Scientist: The target is a PIN domain-containing protein from Cyanophyceae: MRRVFADTGYWVALLNPKDELHQKARDISKQMDSLYIFTSEMVLAEVLNDFSKRGAFFRQAAIELIESLYNHPNVTVIQQPDYRVWVKQP

The starting antibody Fv, with heavy (HC) and light (LC) chains each numbered sequentially, is: VH: EVQLVESGGGLVQPGKSLKLSCEASGFTFSHFYMHWVRQAPGRGLESVAYIDNKGKDIKYADAVKGRFTVSRDNAKNLLFLQMNILKSEDTAMYYCARFSIISAYWGQGTMVTVSS VL: DIQMTQSPSSLPASLGDRVTINCQASQDIGGGLNWYQQKPGKAPKLLIYYTDNLQDGVPSRFSGSGSGRDSSFTISSLESEDIGSYYCQQLYELLVTFGPGTKLEIK

The two are predicted to dock like this:
């Protein structure tokens, strides 16, 4: 089974109905049961932050996606274990 | 799997009160905005109320303002609709729902009949 | 509140027909419009999200279009299982609103 990293651009395309690649991302997402997918907490935080600015129902969609990823058996969300984040806050 | 289950409907006389519940499962209820939508027999869908994930931002349809109160218990995964001063026009199937720009989840509804 | 209108209110049609249902909002809703199918005794089912996106598992004979205040929903070739009521819904404001519905009947 293939291993891939999914970045912010992919998740944005999957969630945003106006994205030029929205349908392509939706078609690719139907293959998630045949892939091992890696992403990161930072990527997902970027997605949530972006979609929260777009409006309430966009925010709801981002949260729905993020929760499905944490519960999906083929998805690994890379985390920082009990380590202080020293990256500059925006 | 997202599930929403309404309960508390029944036959009630005009002027009386009734409290509806919706039990949520399959998602982190405290993260999501929730809605009540009703449908009178043979009629269309009508929004009743909206409540945000923290129970702080609430909106009601004009037809129910001052009579209905939406609330939530995030520790128990419950959404509520307190219906006071019921009128015959409130007779409807009441649905609890979760909406986003890409998805919608509805319960099966609970029937409220207001009749003498 | 955003008011939604929908036409026609009743739509008798024959199997294989192309049918179109129109929806209009009282203001520009930025594409935040969904279409639902409802069978008698059942909760509504989402068919089209955000004007023109087909929900997963929904047959390709269903489609949506629109911009600004005006949207339409089309079934390219009516099938017997398409009998039911159809509703548009705006998701521009937090208190969502629905069109009054269209009852689709087979002649």
């Amino acid at each position: 089974m293939r291993r891939v990293f999914a970045d912010t651009g992919y998740w944005v395309a999957l969630l945003n109905p106006k994205d030029e690649l929205h349908q392509k991302a939706r078609d690719i997402s139907k293959q998630m049961d045949s892939l091992y997918i890696f992403t990161s907490e930072m990527v997902l935080a970027e997605v949530l932050n972006d979609f929260s600015k777009r409006g309430a129902f966009f925010r709801q969609a981002a949260i729905e996606l993020i929760e499905s990823l944490y519960n999906h058996p083929n998805v690994t969300v890379i985390q920082q274990p009990d380590y202080r984040v020293w990256v500059k806050q925006p | 799997e997202v599930q929403l289950v309404e309960s508390g409907g029944g036959l009630v006389q005009p002027g009386k009160s009734l409290k509806l519940s919706c039990e949520a499962s399959g998602f982190t209820f405290s993260h999501f905005y929730m809605h009540w939508v009703r449908q009178a027999p043979g009629r269309g869908l009508e929004s009743v109320a909206y409540i945000d994930n923290k129970g702080k931002d609430i909106k009601y349809a004009d037809a129910v303002k001052g009579r209905f109160t939406v609330s939530r218990d995030n520790a128990k995964n419950l959404l509520f609709l307190q219906m006071n001063i019921l009128k015959s026009e409130d007779t409807a199937m009441y649905y609890c729902a979760r909406f986003s720009i890409i998805s919608a989840y509805w319960g099966q509804g609970t029937m409220v009949t207001v009749s003498s | 509140d955003i008011q939604m209108t929908q036409s026609p209110s009743s739509l008798p049609a024959s199997l294989g027909d192309r049918v179109t249902i129109n929806c209009q909002a009282s203001q520009d809703i930025g594409g935040g419009l969904n279409w639902y199918q409802q069978k008698p005794g059942k909760a509504p089912k989402l068919l089209i999200y955000y004007t023109d996106n087909l929900q997963d598992g929904v047959p390709s004979r269903f489609s949506g279009s629109g911009s600004g205040r005006d949207s339409s929903f089309t079934i390219s070739s009516l099938e017997s299982e398409d009998i039911g009521s159809y509703y548009c819904q705006q998701l521009y404001e937090l208190l969502v609103t629905f069109g009054p519905g269209t009852k689709l009947e087979i002649k």

Colleague: Every structure and outcome here reflects a computed view of the interface, with no laboratory measurement behind it.

Scientist: What happens with HC F27->Y in CDR-H1 and HC S103->R in CDR-H3?

Colleague: The design scores level with the start, which remains the incumbent. Either ring at HC 27 only grazes target E67. The arginine rests against target E64 but gives up the serine's hydrogen bond to it. Elsewhere, CDR-H1 gains backbone hydrogen bonds while LC Q55 loses its bond to target R26.

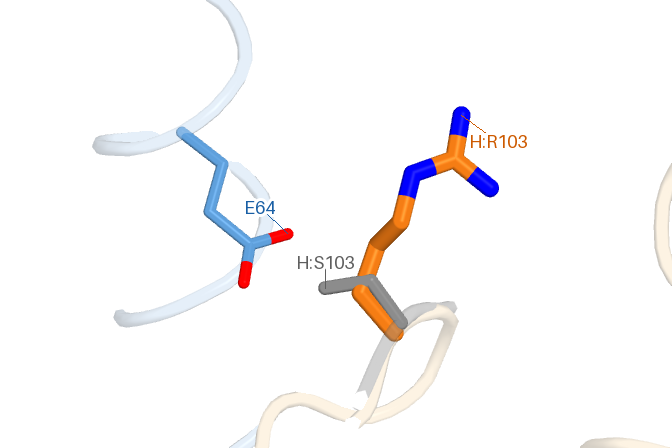
HC S103->R beside target E64, with the old side chain gray, the new one orange and target residues blue. Each close-up shows one of several predicted models, with close polar atoms joined by dashes; the discussion ignores those that don't recur across predictions.

Scientist: What about LC G31->D in CDR-L1?

Colleague: Computed binding holds steady, so the swap is not kept. The glycine has no consistent contact, whereas the aspartate meets target K18 in a salt bridge. Pairing those charges may only repay the cost of taking them out of water.

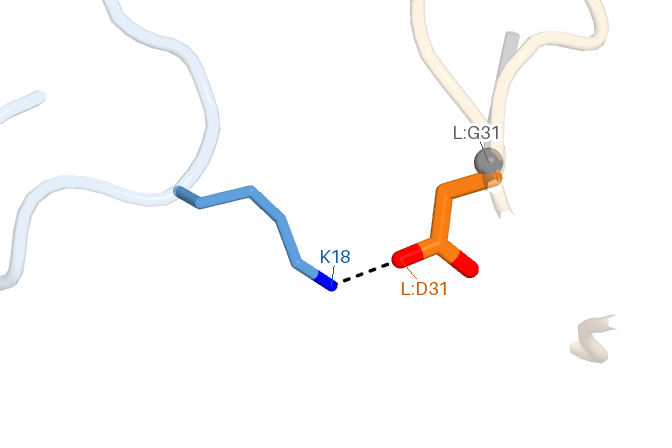
LC G31->D with target K18.

Scientist: And HC F32->P in CDR-H1 with LC L94->F in CDR-L3?

Colleague: That scores far below the incumbent. HC F32 lies against I63, E64 and E67 on a target helix, while proline reaches only Q60, and neighboring HC H31 loses its hydrogen bond to target E67. LC 94 still covers target A56 and F57. The lost ring looks the likelier cause, though the swaps are not separated.

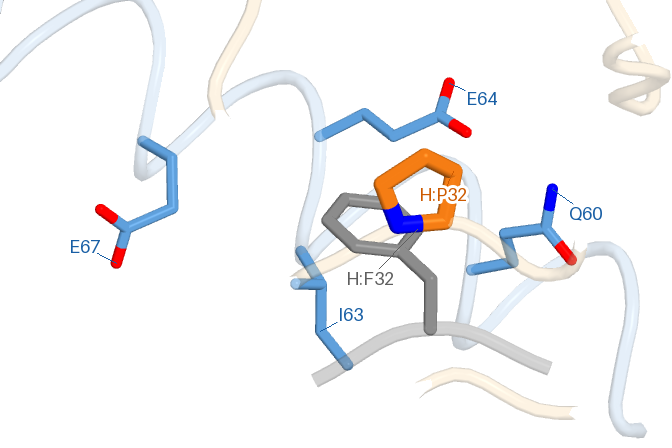
HC F32->P with target Q60, I63, E64 and E67.

Scientist: How does HC F32->L fare alongside LC Y50->L in CDR-L2?

Colleague: Computed binding goes down sharply. HC L32 merely brushes target E64, and LC L50 keeps target P17 and F58 but loses the tyrosine's contact with K18. The antibody shifts, and the hydrogen bonds from HC T28 and H31 to target E67 disappear. Either aromatic ring may help hold it in place.

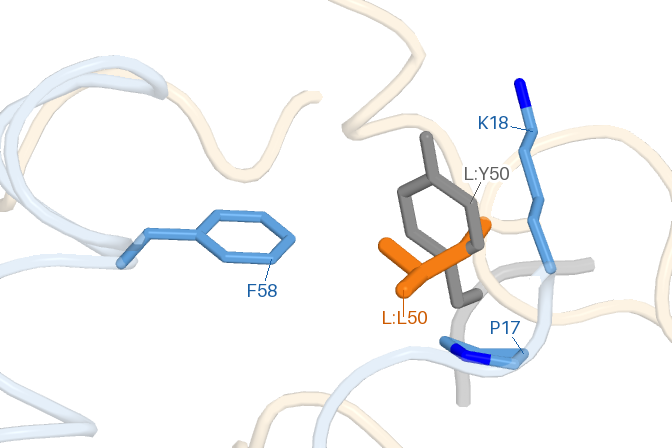
LC Y50->L with target P17, K18 and F58.

Scientist: What does HC I101->L in CDR-H3 do alone?

Colleague: It scores below the incumbent. The isoleucine nestles against target P17, F57 and F58. Leucine preserves the backbone-to-backbone hydrogen bond with F57 but no longer packs against that residue, and LC Y49 loses its packing with target H22. Since the side chains are the same size, the position of the branch probably matters.

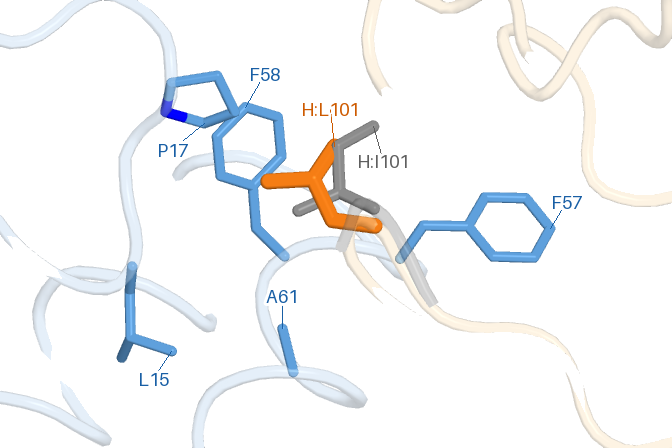
HC I101->L with target L15, P17, F57, F58 and A61.

Scientist: And HC S103->R by itself?

Colleague: Computed binding is about unchanged, and the serine stays. Arginine only skims target E64, so the serine's hydrogen bond seems dispensable here. New contacts, including a hydrogen bond from LC Y50 to target K18, may compensate.

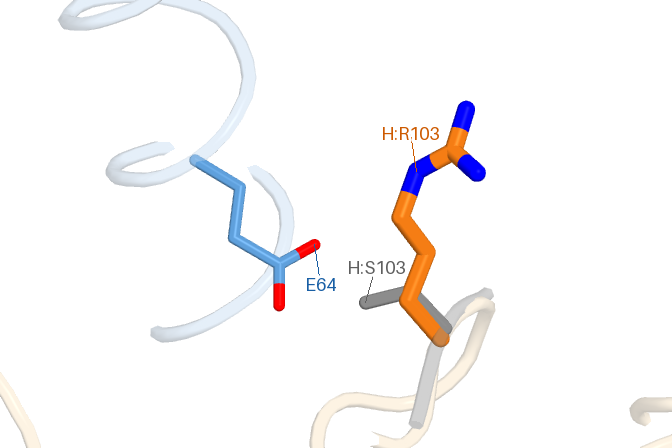
HC S103->R with target E64.

Scientist: What comes of HC Y33->N in CDR-H1 with LC N53->F in CDR-L2?

Colleague: The pair scores far below the incumbent. HC Y33 spreads over target A56, R59 and Q60, and asparagine trades all that for a backbone hydrogen bond to E64. LC F53 presses on target P17 and H22, which the original residue hardly reaches. That added packing does not rescue the design, and either swap could be responsible.

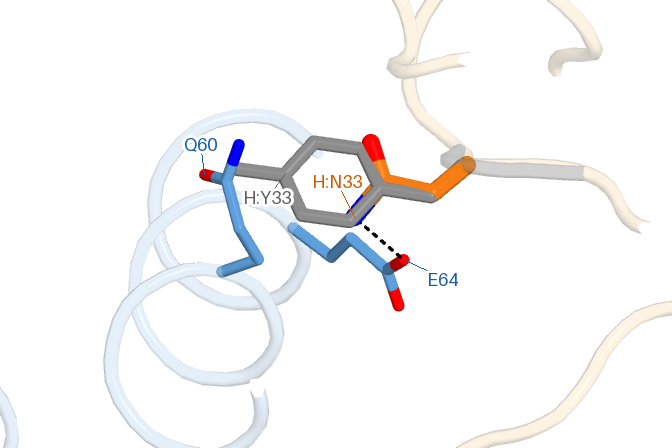
HC Y33->N with target Q60 and E64, the old binder overlaid on the new pose.

Scientist: Suppose HC S100->L in CDR-H3 comes with LC N53->Y?

Colleague: Computed binding goes down steeply, and the antibody has no reliable placement from which to read new contacts. In the incumbent, HC S100 sits against target Q60 and A61 and hydrogen-bonds to E64, while LC N53 is peripheral. Leucine's side chain cannot make that bond, but an aromatic ring at LC 53 is also a suspect, having appeared in the previous design too.

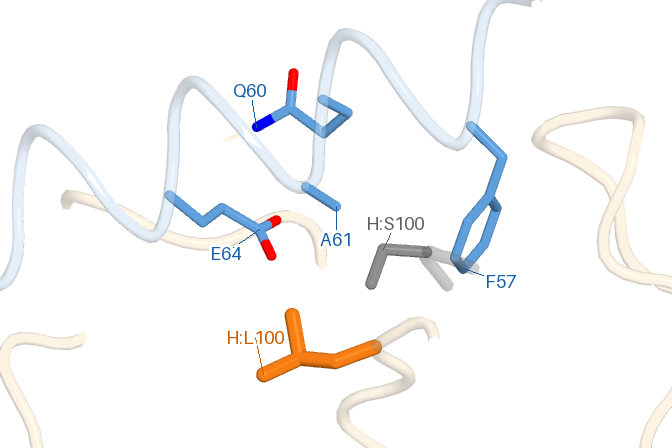
HC S100->L with target F57, Q60, A61 and E64.

Scientist: What about HC S100->N?

Colleague: This design scores above the incumbent and replaces it. Asparagine retains the serine's packing with target Q60 and A61 and its hydrogen bond to E64. HC H31 and Y33 gain backbone hydrogen bonds to target Q60, while HC F99 loses its packing with F57. A slightly longer polar side chain may seat the loops better on the helix, though its own list of partners does not explain the gain.

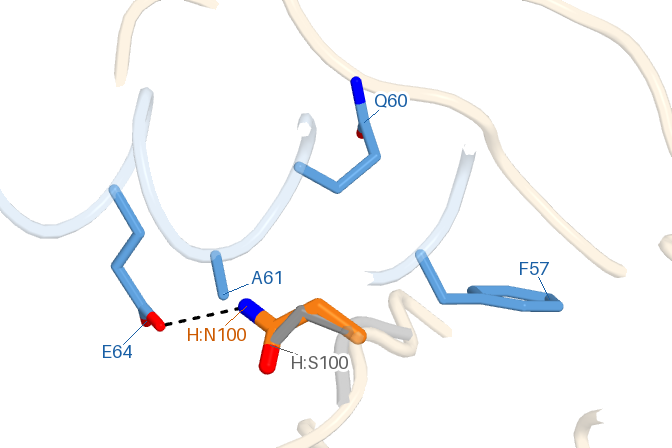
HC S100->N with target F57, Q60, A61 and E64.

Scientist: With HC N100 in place, how do HC F27->L and HC I101->F fare?

Colleague: They score far below the incumbent, with no trustworthy pose. Beforehand, HC F27 scarcely meets target E67, whereas HC I101 fits against target F57 and F58 and bonds to the F57 backbone. A bulky ring may overfill that spot, although the swap at HC 27 could also disturb its own loop.

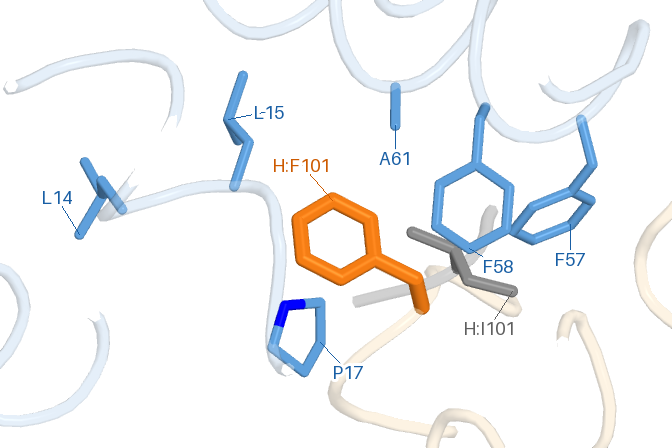
HC I101->F with target L14, L15, P17, F57, F58 and A61.

Scientist: And HC Y33->L with HC H35->Y, both in CDR-H1?

Colleague: Computed binding goes down a long way. HC L33 still touches target Q60 but lacks the tyrosine's backbone hydrogen bond there and its packing with A56. HC Y35, though larger than histidine, keeps only a faint contact with target F57, and HC N100 comes away from A61. The fit seems to loosen, through either swap or both.

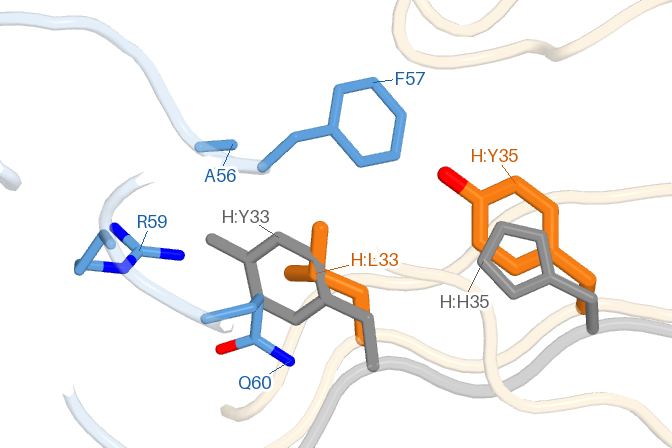
HC Y33->L and HC H35->Y with target A56, F57, R59 and Q60.

Scientist: What follows from HC H31->R in CDR-H1 and HC I102->L in CDR-H3?

Colleague: Computed binding goes up, and both swaps join the incumbent. The arginine loses the histidine's hydrogen bond to target E67, but keeps the backbone bond to Q60 and now lies against I63. HC I102 packs only against target A61, while leucine also reaches L15 and P17. Broader nonpolar contact plausibly helps, though neither swap can take the credit alone.

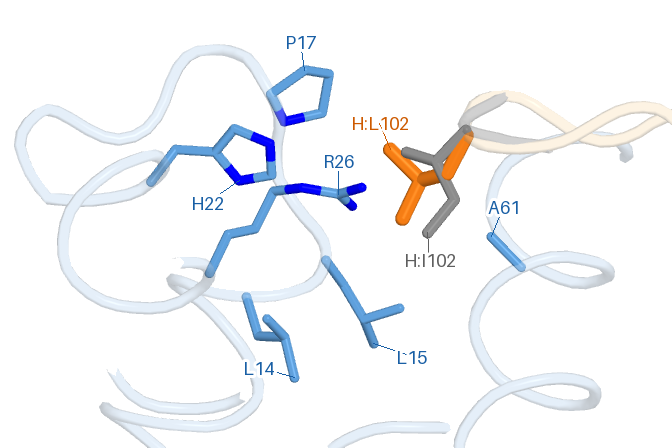
HC I102->L with target L14, L15, P17, H22, R26 and A61.

Scientist: How about HC Y33->S with HC S103->F?

Colleague: The result scores far below the incumbent. HC S33 hydrogen-bonds to target E64 in place of the tyrosine's contacts with A56 and Q60. HC F103 loses the bond to target E64 and just brushes R26. The antibody settles differently, gaining a salt bridge from LC D52 to target K18 but losing HC T28's hydrogen bonds to target E67. The new polar contacts apparently cannot replace the old arrangement.

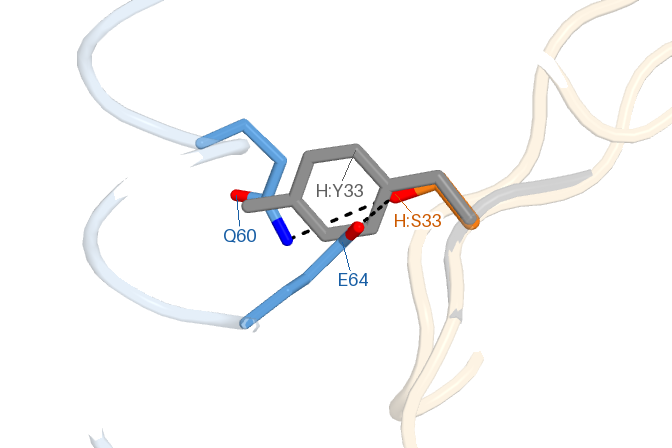
HC Y33->S with target Q60 and E64, the old binder overlaid on the new pose.

Scientist: And HC F32->I together with LC L94->I?

Colleague: That scores below the incumbent. HC I32 only glances off target Q60 and I63, where the ring covers I63, E64 and E67, and CDR-H1 loses backbone hydrogen bonds to Q60 and E67. LC I94 keeps target F57 but lets go of A56. As with the earlier pairs, this suggests that hydrophobicity alone cannot replace the broad ring at HC 32.

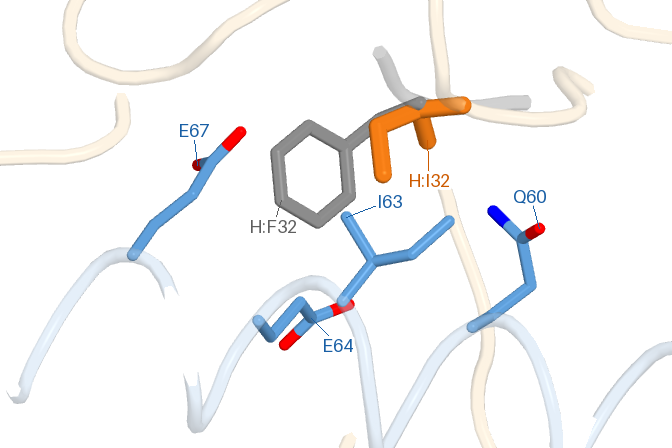
HC F32->I with target Q60, I63, E64 and E67.

Scientist: What do HC Y33->D and LC L94->T give?

Colleague: They score above the incumbent, and both are carried forward. The aspartate gives up target A56 but retains both the packing and the backbone hydrogen bond with Q60. The threonine only grazes target A56 and F57, where leucine packs. Meanwhile, HC R31 gains a salt bridge to target E67, HC F99 returns to target F57, and LC Y49 loses packing with target H22. Both swapped residues touch less, so the benefit may be indirect, from room for their neighbors to settle.

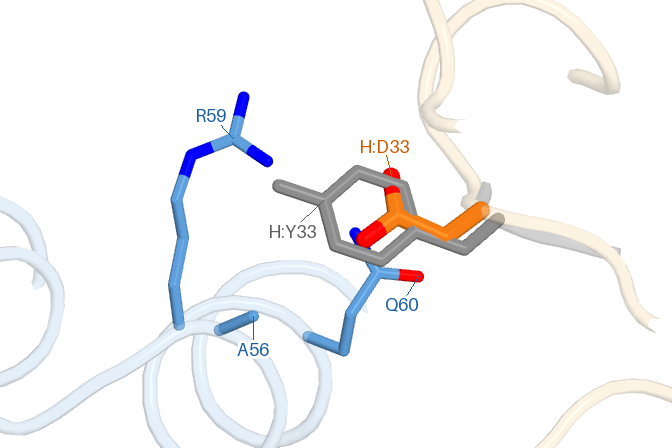
HC Y33->D with target A56, R59 and Q60.

Scientist: From there, what about HC D33->L with HC I101->L?

Colleague: Computed binding goes down heavily. HC L33 adds packing with target A56 and F57, but HC L101 loses target P17 and the backbone bond to F57. HC R31 also loses its bonds to target Q60 and E67, and HC F99 leaves target F57. Leucine at HC 101 is unfavorable alone in an earlier design, so it probably contributes here.

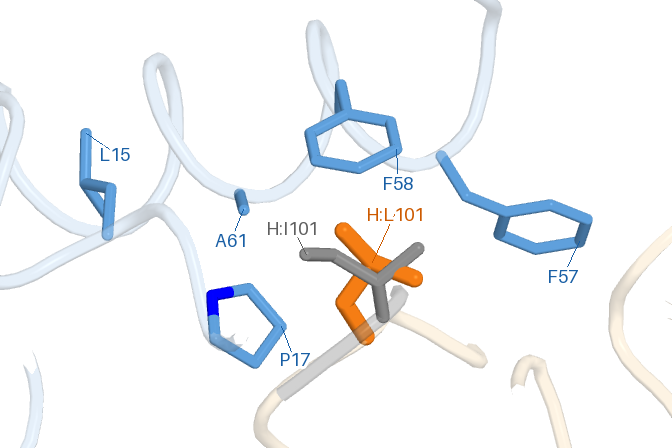
HC I101->L with target L15, P17, F57, F58 and A61.

Scientist: And HC F99->H in CDR-H3 with LC L91->D in CDR-L3?

Colleague: This design scores far below the incumbent, and its placement is too uncertain to assign contacts. Both original side chains lie against target F57. Putting polar or charged groups around that nonpolar ring is a likely cost, though each swap's share is unknown.

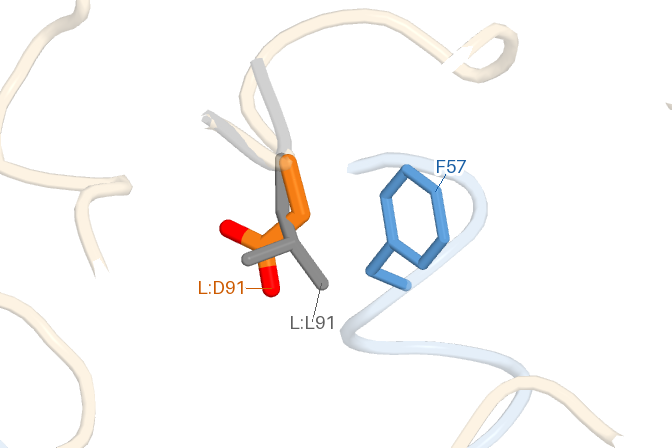
LC L91->D with target F57, the variant overlaid on the earlier design's pose.

Scientist: Which design comes out best overall?

Colleague: The one carrying HC H31->R, HC Y33->D, HC S100->N, HC I102->L and LC L94->T, whose computed binding is far above the start's: VH: EVQLVESGGGLVQPGKSLKLSCEASGFTFSRFDMHWVRQAPGRGLESVAYIDNKGKDIKYADAVKGRFTVSRDNAKNLLFLQMNILKSEDTAMYYCARFNILSAYWGQGTMVTVSS VL: DIQMTQSPSSLPASLGDRVTINCQASQDIGGGLNWYQQKPGKAPKLLIYYTDNLQDGVPSRFSGSGSGRDSSFTISSLESEDIGSYYCQQLYETLVTFGPGTKLEIK

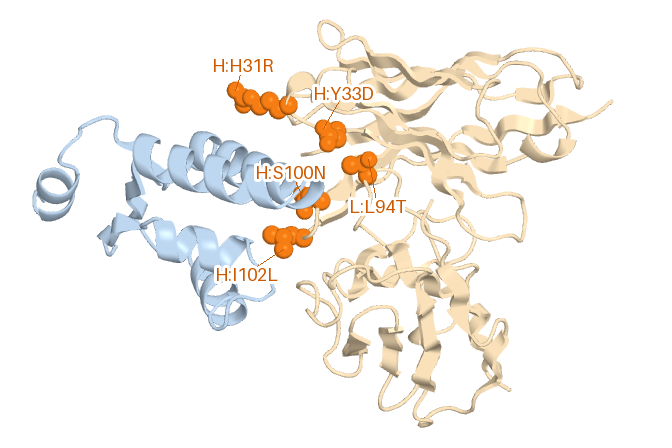
The whole final complex, with the target pale blue, the binder pale orange and side chains that differ from the start as orange spheres.

Scientist: So what does this target want from a binder?

Colleague: The predictions favor a largely nonpolar cradle for target F57, formed by HC H35, F99 and I101 with LC L91 and V96. Isoleucine is preferred at HC 101, where the backbone also bonds to target F57, and leucine at HC 102 extends the packing to target L15.

Along the target helix, they favor an aromatic ring at HC 32 and a compact hydrogen-bonding residue, asparagine, at HC 100. Target E64 and E67 are met by positive charges from HC R98 and R31 respectively, with HC T28 also bonding to E67 and CDR-H1 making backbone bonds to Q60. On the light chain, LC Y49 and Y50 cover target P17, and LC D56 pairs with target R26 and K30. Aspartate at HC 33 and threonine at LC 94 are supported only as a pair.

The predictions disfavor designs that remove the HC 32 ring, reshape HC 101 or make HC 99 and LC 91 polar, although much of that evidence comes from paired swaps. An added salt bridge or extra packing does not by itself raise computed binding.